# Changing a nanobody against a bacterial anti-sigma factor antagonist

The target is a bacterial anti-sigma factor antagonist.

Target sequence: MSLQITSSQSDAGVMIKLTGTVDTKTAPDLLLKLTELDLPSLSELKVDMHEMTFMSSAGLRALLFAKQKMDQNSTLIVYGACDGVVDTIKKTGLTQAIVISEE

Starting nanobody, numbered sequentially along the chain: EVQLVESGGGLVQAGGSLRLSCVASGIISDNVIYAWYRQPPGNERDWVATIFGSLTFYADSVKGRFTVSRDNAKNTLYLQMNSLEPEDTATYYCWDSLYDIWGQGTLVTVSS

The predicted pose of the binder on its target:
């Protein structure tokens, strides 16, 4: 199983693009990449999941950890997430921490 | 094997308060998503509140009245419920996302 993570500048902050799978073995790589960002200074973090096939609860916890380090008025946005990821975020009330974009 | 046991439910008059406890047989951690759900009589289980580390989230219907908290030293989650309304009548469950386990529930009845 593999995970590729790239980052780039977005209009309001940083965009990361996830390709592959986030599971127990790869979630530490995602967490490491997120902690390399200057999270307290970001107004926005975008996570592009269009090329992801699966994200486990370990991946979701990595995103929440990042949100915890961001400013309270900042935004963490995910897009391209599959139905399973969207359903999990909605059923746990995490839409208050993670904005789901339809794009 | 991790188990969750809810307690603190009971009969209370509208406007009253209760504090629910959820005691884990294992370790409660800042790095795990924990949540409270409730199931009104004859209805589906509804999300109430979530806690992860320092982050807390609430359903709109309970925001401002309920507070979720965690005491890692006691392996216990709490749900403080204030200004209770008859619509809050339900069996309340705590949930551990790491093991995908539920407690057996504690009944809260709010009389008008």
């Amino acid at each position: 199983m593999s995970l590729q993570i790239t980052s780039s500048q977005s209009d309001a902050g940083v965009m990361i693009k996830l390709t592959g799978t986030v599971d127990t073995k790869t979630a530490p790589d995602l967490l490491l990449k997120l902690t390399e960002l200057d999270l307290p200074s970001l107004s926005e973090l975008k996570v592009d999941m269009h090329e992801m096939t699966f994200m486990s609860s370990a991946g979701l916890r990595a995103l929440l950890f990042a949100k915890q380090k961001m400013d309270q008025n900042s935004t963490l946005i995910v897009y391209g997430a599959c139905d399973g990821v969207v359903d999990t975020i909605k059923k746990t009330g995490l839409t208050q921490a993670i904005v789901i974009s339809e794009e | 094997e991790v188990q969750l046991v809810e307690s603190g439910g009971g009969l209370v008059q509208a406007g009253g308060s209760l504090r629910l406890s959820c005691v884990a047989s294992g370790i409660i951690s800042d790095n795990v998503i924990y949540a409270w759900y409730r199931q009104p009589p004859g209805n589906e289980r509804d999300w109430v509140a979530t806690i992860f580390g320092s982050l807390t989230f609430y359903a709109d219907s309970v925001k401002g009245r309920f507070t979720v908290s965690r005491d890692n030293a006691k392996n216990t989650l709490y749900l403080q419920m204030n200004s209770l309304e008859p619509e809050d009548t339900a069996t309340y469950y705590c949930w551990d996302s790491l093991y995908d386990i539920w407690g057996q529930g504690t009944l809260v009845t709010v009389s008008s």

All structures here are computer models, and every effect on binding is predicted from them rather than measured.

## 1. Position 58

The first mutant changes Y to L at position 58, in the nanobody's CDR2, and predicted binding is unchanged. Both residues hydrogen-bond to the target's Q96 through their backbone, which probably explains why the ring is dispensable. The starting design remains the template, the best design so far on which each mutant is built.

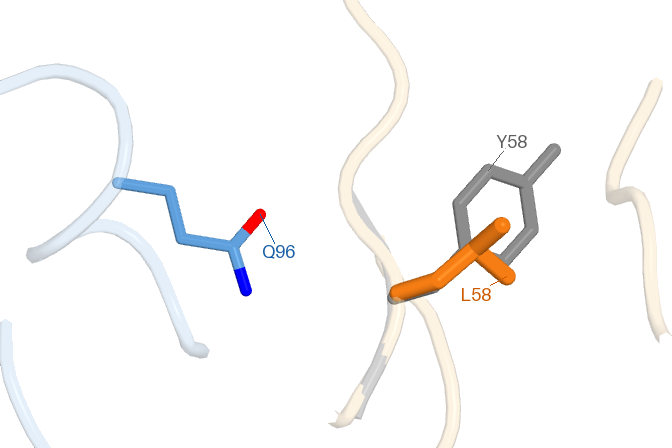
Y to L at position 58 beside target Q96, with the old side chain in gray, the new one in orange and target residues in blue. Here and below, any dashes link polar atoms that lie close in one sampled model; only those that persist from model to model count as bonds in the text.

## 2. Position 53

Changing G to E at position 53, also in CDR2, is predicted to be tolerated, with no gain. Glycine only grazes the target's Q68, whereas glutamate rests against it. The nanobody's S54, however, loses its backbone hydrogen bond to Q68, so the effects may cancel. The template keeps G53.

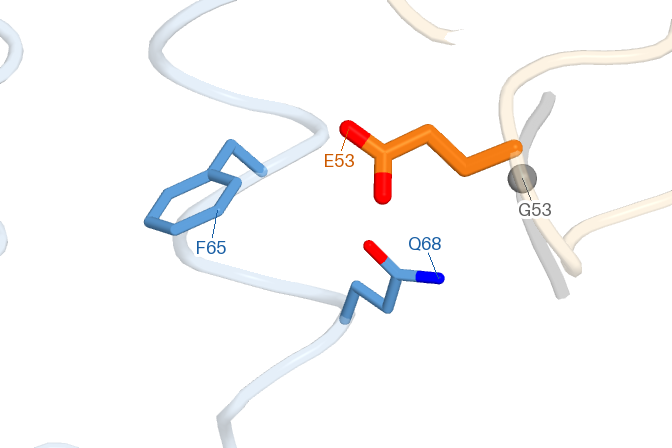
G to E at position 53, with target F65 and Q68.

## 3. Positions 97 and 98

This mutant changes S to Q at position 97 and L to I at position 98, both in CDR3. It outperforms the template in silico.

Serine has no lasting target contact, while the longer glutamine reaches the target's R61 and hydrogen-bonds to it. Isoleucine lies against the same arginine, which leucine only brushes. Arginine can suit both, having a polar tip on a hydrocarbon stem. The credit cannot be divided between the changes, and both enter the template.

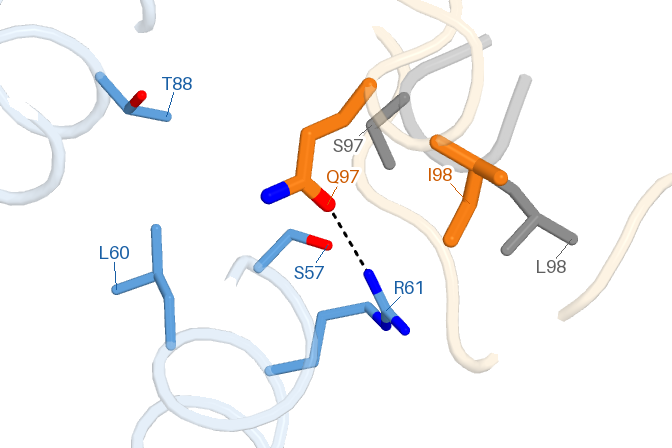
S to Q at position 97 and L to I at position 98, with target S57, L60, R61 and T88.

## 4. Positions 33 and 52

With I to F at position 33 in CDR1 and F to H at position 52 in CDR2, the mutant scores far below the template.

The nanobody's I33 and F52 both contact L64, a hydrophobic residue on a target helix, and neither replacement does. F33 instead meets the target's S57, L60 and T92, while H52 hydrogen-bonds to S57 and stays against R61. The whole nanobody shifts, making some new contacts but losing the hydrogen bonds from its N31 to target R61 and its S54 to target Q68. Either change could be responsible, and neither is kept.

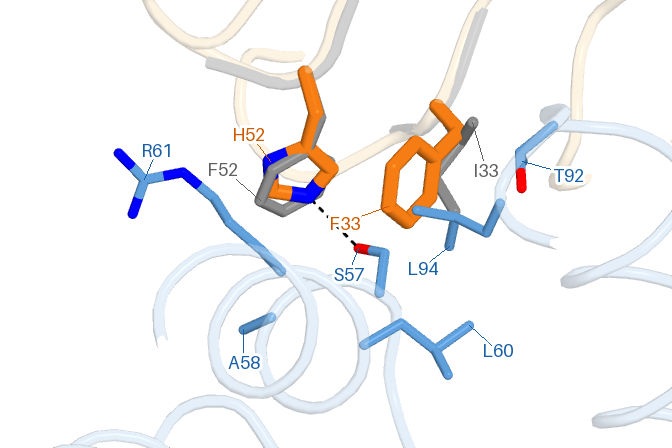
I to F at position 33 and F to H at position 52, with the old binder laid onto the new pose beside target S57, A58, L60, R61, T92 and L94.

## 5. Position 97

Changing Q to T at position 97 reduces predicted binding. The hydrogen bond to the target's R61 disappears, leaving only a faint contact with its T92. Threonine is polar too, but seems too short to reach the arginine. Q97 stays.

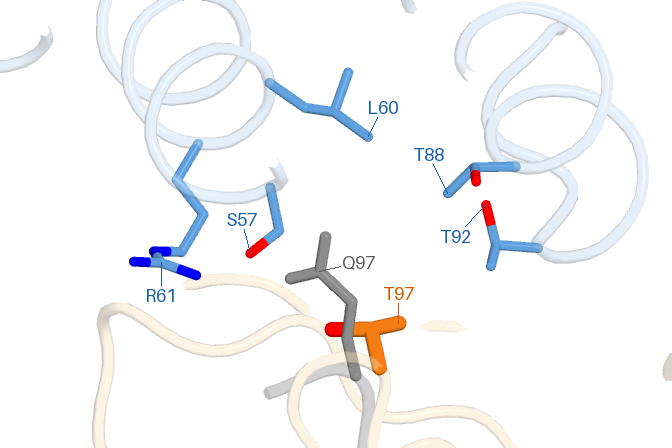
Q to T at position 97, with target S57, L60, R61, T88 and T92.

## 6. Position 54

A change from S to R at position 54 in CDR2 scores level with the template. Serine hydrogen-bonds to the target's Q68 through both backbone and side chain, and arginine keeps only the backbone bond. The side-chain bond therefore appears to contribute little. The template retains S54.

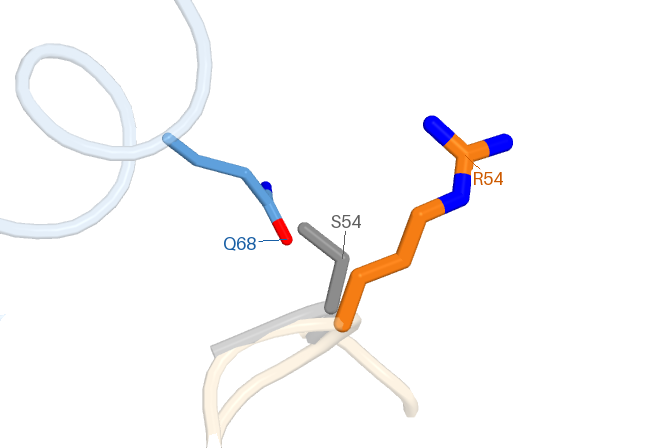
S to R at position 54, with target Q68.

## 7. Position 57

Changing F to V at position 57 in CDR2 is predicted to be advantageous. Phenylalanine spreads across the target's L94, Q96 and A97, while valine touches only Q96. Meanwhile the nanobody's T50 gains a close contact with the target's T92. A compact side chain may let this part of the nanobody sit more snugly, despite covering less itself. V57 joins the template.

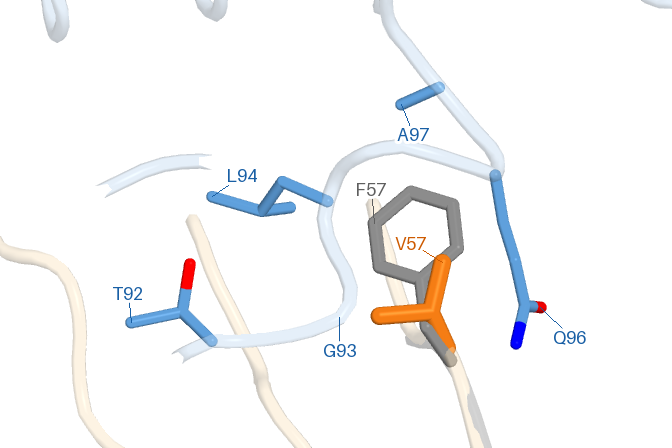
F to V at position 57, with target T92, G93, L94, Q96 and A97.

## 8. Position 54

With S to T at position 54, predicted binding is unchanged. Threonine also carries a hydroxyl and preserves the backbone and side-chain hydrogen bonds to the target's Q68. Its extra methyl brings no evident benefit, and S54 remains.

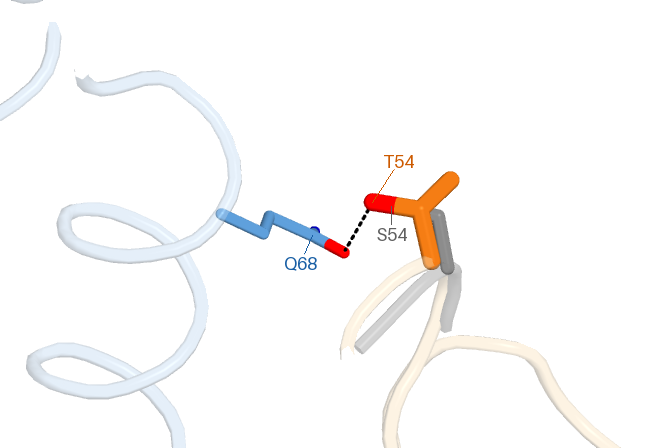
S to T at position 54, with target Q68.

## 9. Position 57

The mutant with V to R at position 57 underperforms in silico by a wide margin. Arginine contacts the target's A97 instead of Q96. The nanobody also loses hydrogen bonds from its Y58 backbone to target Q96 and from its Q97 to target R61. A long, charged side chain probably fits poorly here, disturbing contacts well beyond its own. V57 stays.

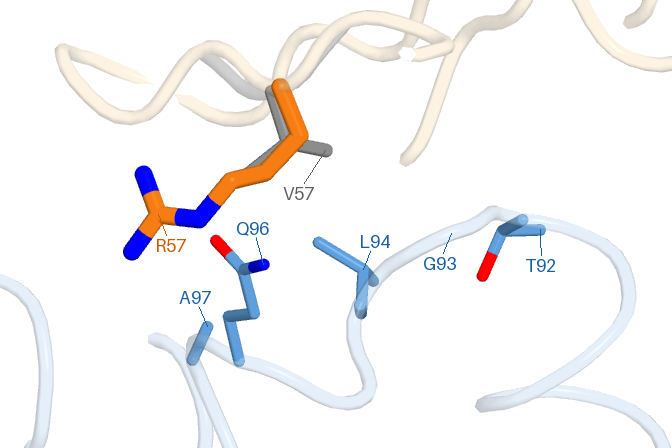
V to R at position 57, with target T92, G93, L94, Q96 and A97.

## 10. Position 31

Changing N to F at position 31 in CDR1 improves predicted binding. The backbone hydrogen bond to the target's R61 survives, and the new ring settles against R61 and F65. An aromatic ring is a natural partner for both arginine and phenylalanine, and likely covers surface that asparagine leaves unused. F31 is carried forward.

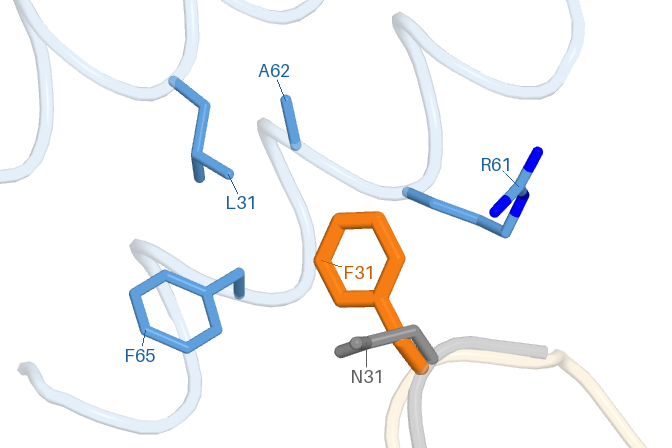
N to F at position 31, with target L31, R61, A62 and F65.

## 11. Position 55

A change from L to A at position 55 in CDR2 is predicted to be highly damaging. In this template leucine rests on the target's A97, whereas alanine merely skims Q68. The neighboring nanobody residue S54 also loses its hydrogen bonds to Q68. Leucine's bulk may both supply hydrophobic contact and hold the loop in place. The template keeps L55.

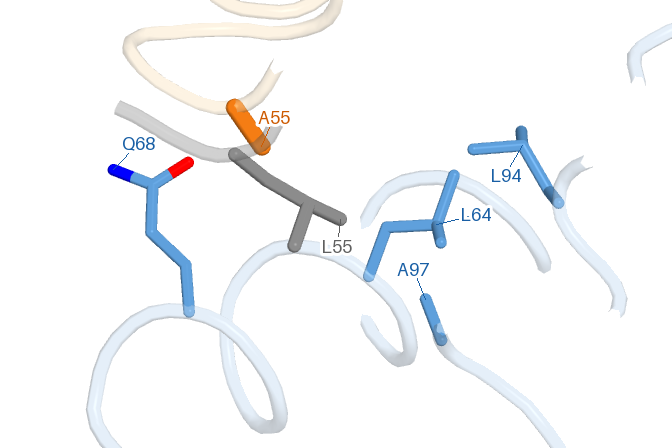
L to A at position 55, with target L64, Q68, L94 and A97.

## 12. Positions 29 and 57

Combining S to F at position 29 in CDR1 with V to F at position 57 gives a mutant that scores below the template.

Neither residue at position 29 holds a contact with the target. F57 again spans the target's L94, Q96 and A97, while the nanobody's T50 loses L94 and its L55 moves from A97 to Q68. Mutant 7 makes crowding by F57 the likelier cause, though F29 is not tested alone. Both changes are dropped.

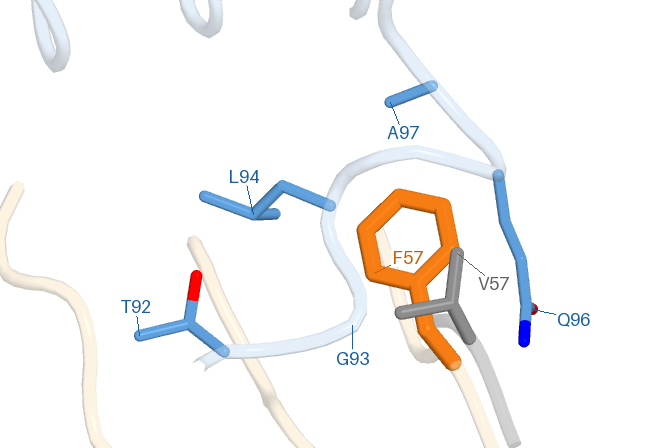
V to F at position 57, with target T92, G93, L94, Q96 and A97.

## 13. Position 52

Changing F to L at position 52 sharply reduces predicted binding. Phenylalanine lies along the target's R61, L64, F65 and Q68, but leucine reaches only R61 and L64. The nanobody also loses F31's backbone bond to R61, S54's side-chain bond to Q68 and L55's contact with A97. A new salt bridge from its D100 to the target's K91 does not compensate. The broad ring seems to seat the nanobody on this helix, and F52 stays.

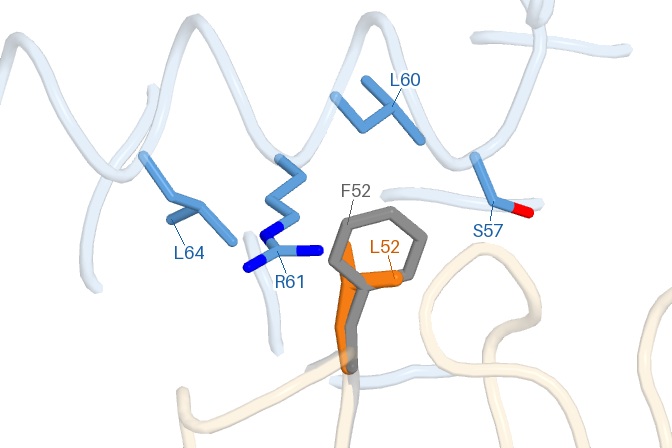
F to L at position 52, with the old binder laid onto the new pose beside target S57, L60, R61 and L64.

## 14. Position 97

A change from Q to E at position 97 is predicted to be neutral. In the current template, glutamine only lightly touches the target's S57 and R61. Glutamate hydrogen-bonds to S57 and forms a salt bridge with R61, so the contacts alone do not explain the lack of gain. The cost of stripping water from the charges may offset it. Q97 remains.

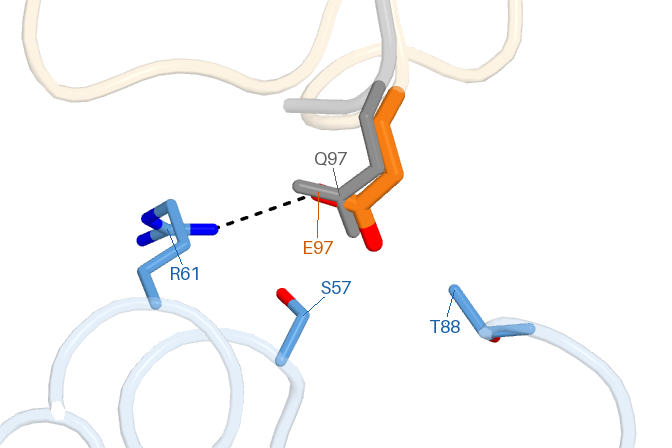
Q to E at position 97, with target S57, R61 and T88.

## 15. Position 31

The mutant with F to Y at position 31 scores about the same as the template. Tyrosine keeps the backbone bond to the target's R61 and the ring contacts with R61 and F65. It adds a hydrogen bond to the backbone of target A62, while the nanobody's W95 loses contact with target K91. The ring appears to be what matters, and F31 is retained.

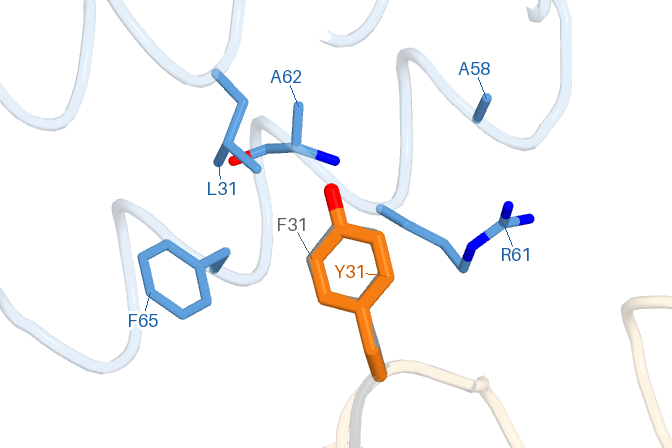
F to Y at position 31, with target L31, A58, R61, A62 and F65.

## 16. Position 57

With V to H at position 57, the mutant underperforms in silico. Histidine hydrogen-bonds to the target's Q96 and lies against Q96 and A97, while the nanobody's L55 moves from A97 to Q68. Phenylalanine, arginine and histidine all reach A97 and all score below valine, suggesting that larger residues here intrude on space better left to L55. V57 stays.

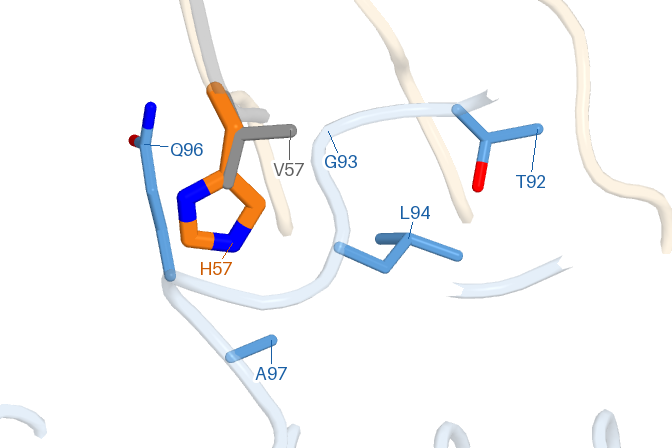
V to H at position 57, with target T92, G93, L94, Q96 and A97.

## 17. Positions 50 and 52

Changing T to Y at position 50 and F to V at position 52, both in CDR2, is predicted to be severely damaging.

In the template, T50 hydrogen-bonds to the backbone of the target's T92 and nestles against T92 and L94, while F52 covers the helix from R61 to Q68. The mutant cannot be placed reliably on the target, so its contacts are unknown. Tyrosine may be too large and valine too small, but their effects cannot be separated. Neither is kept.

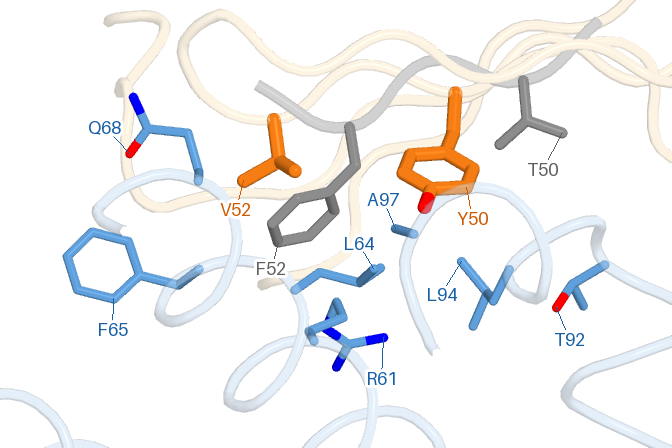
T to Y at position 50 and F to V at position 52, with target R61, L64, F65, Q68, T92, L94 and A97.

## 18. Positions 50 and 57

With T to S at position 50 and V to F at position 57, the mutant scores far below the template.

Serine keeps the hydrogen bond to the target's T92 backbone but loses the close fit against T92 and L94. F57 returns to the target's L94, Q96 and A97, and the nanobody's L55 again trades A97 for Q68. The nanobody's Q97 gains contact with target R61, without rescuing the result. The drop exceeds that of mutant 12, hinting that threonine's methyl matters, although serine is not tested alone. The template is unchanged.

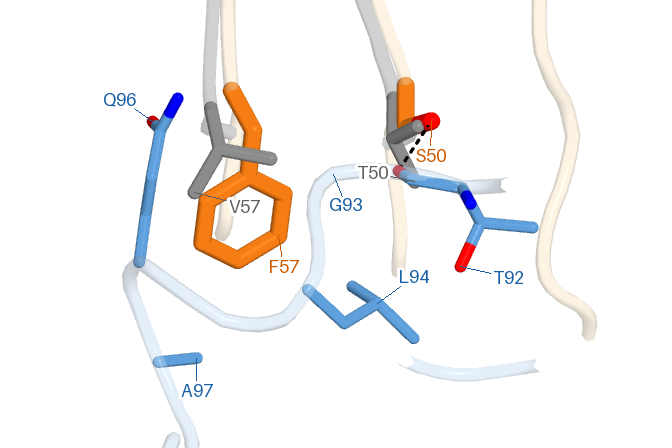
T to S at position 50 and V to F at position 57, with target T92, G93, L94, Q96 and A97.

## The final design

Mutant 10 is the best design overall. It carries N to F at position 31, F to V at position 57, S to Q at position 97 and L to I at position 98. It scores far above the starting nanobody, and its interface is modelled with confidence.

Final sequence: EVQLVESGGGLVQAGGSLRLSCVASGIISDFVIYAWYRQPPGNERDWVATIFGSLTVYADSVKGRFTVSRDNAKNTLYLQMNSLEPEDTATYYCWDQIYDIWGQGTLVTVSS

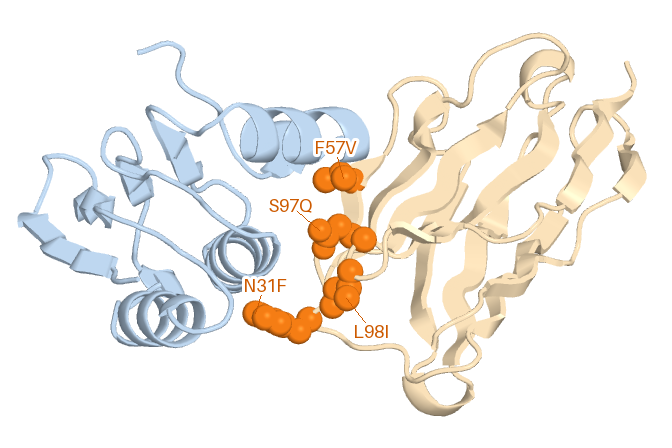
The final complex, with the target in pale blue, the nanobody in pale orange and the side chains that differ from the start as orange spheres.

## What this target wants from a binder

The predictions favor hydrophobic cover along the target helix bearing L60, R61, L64, F65 and Q68. The nanobody supplies it with phenylalanine at 52, phenylalanine or tyrosine at 31, and I33 and I98. At its position 97, the longer polar residues glutamine and glutamate are favored over threonine.

On the target's stretch from K91 to A97, the predictions favor a close fit: compact valine at nanobody position 57, leucine at 55 and probably threonine at 50. The nanobody's Y37, W47 and T50 hydrogen-bond to the target backbone here, and W95 rests against K91 and T92, though positions 37, 47 and 95 are untested. Nanobody positions 53, 54 and 58 tolerate the changes tried.

The predictions argue against bulky side chains at nanobody position 57 and against shrinking F52 or L55. They also give little reason to chase extra hydrogen bonds or salt bridges, which bring no predicted gain with E97, Y31 or H57.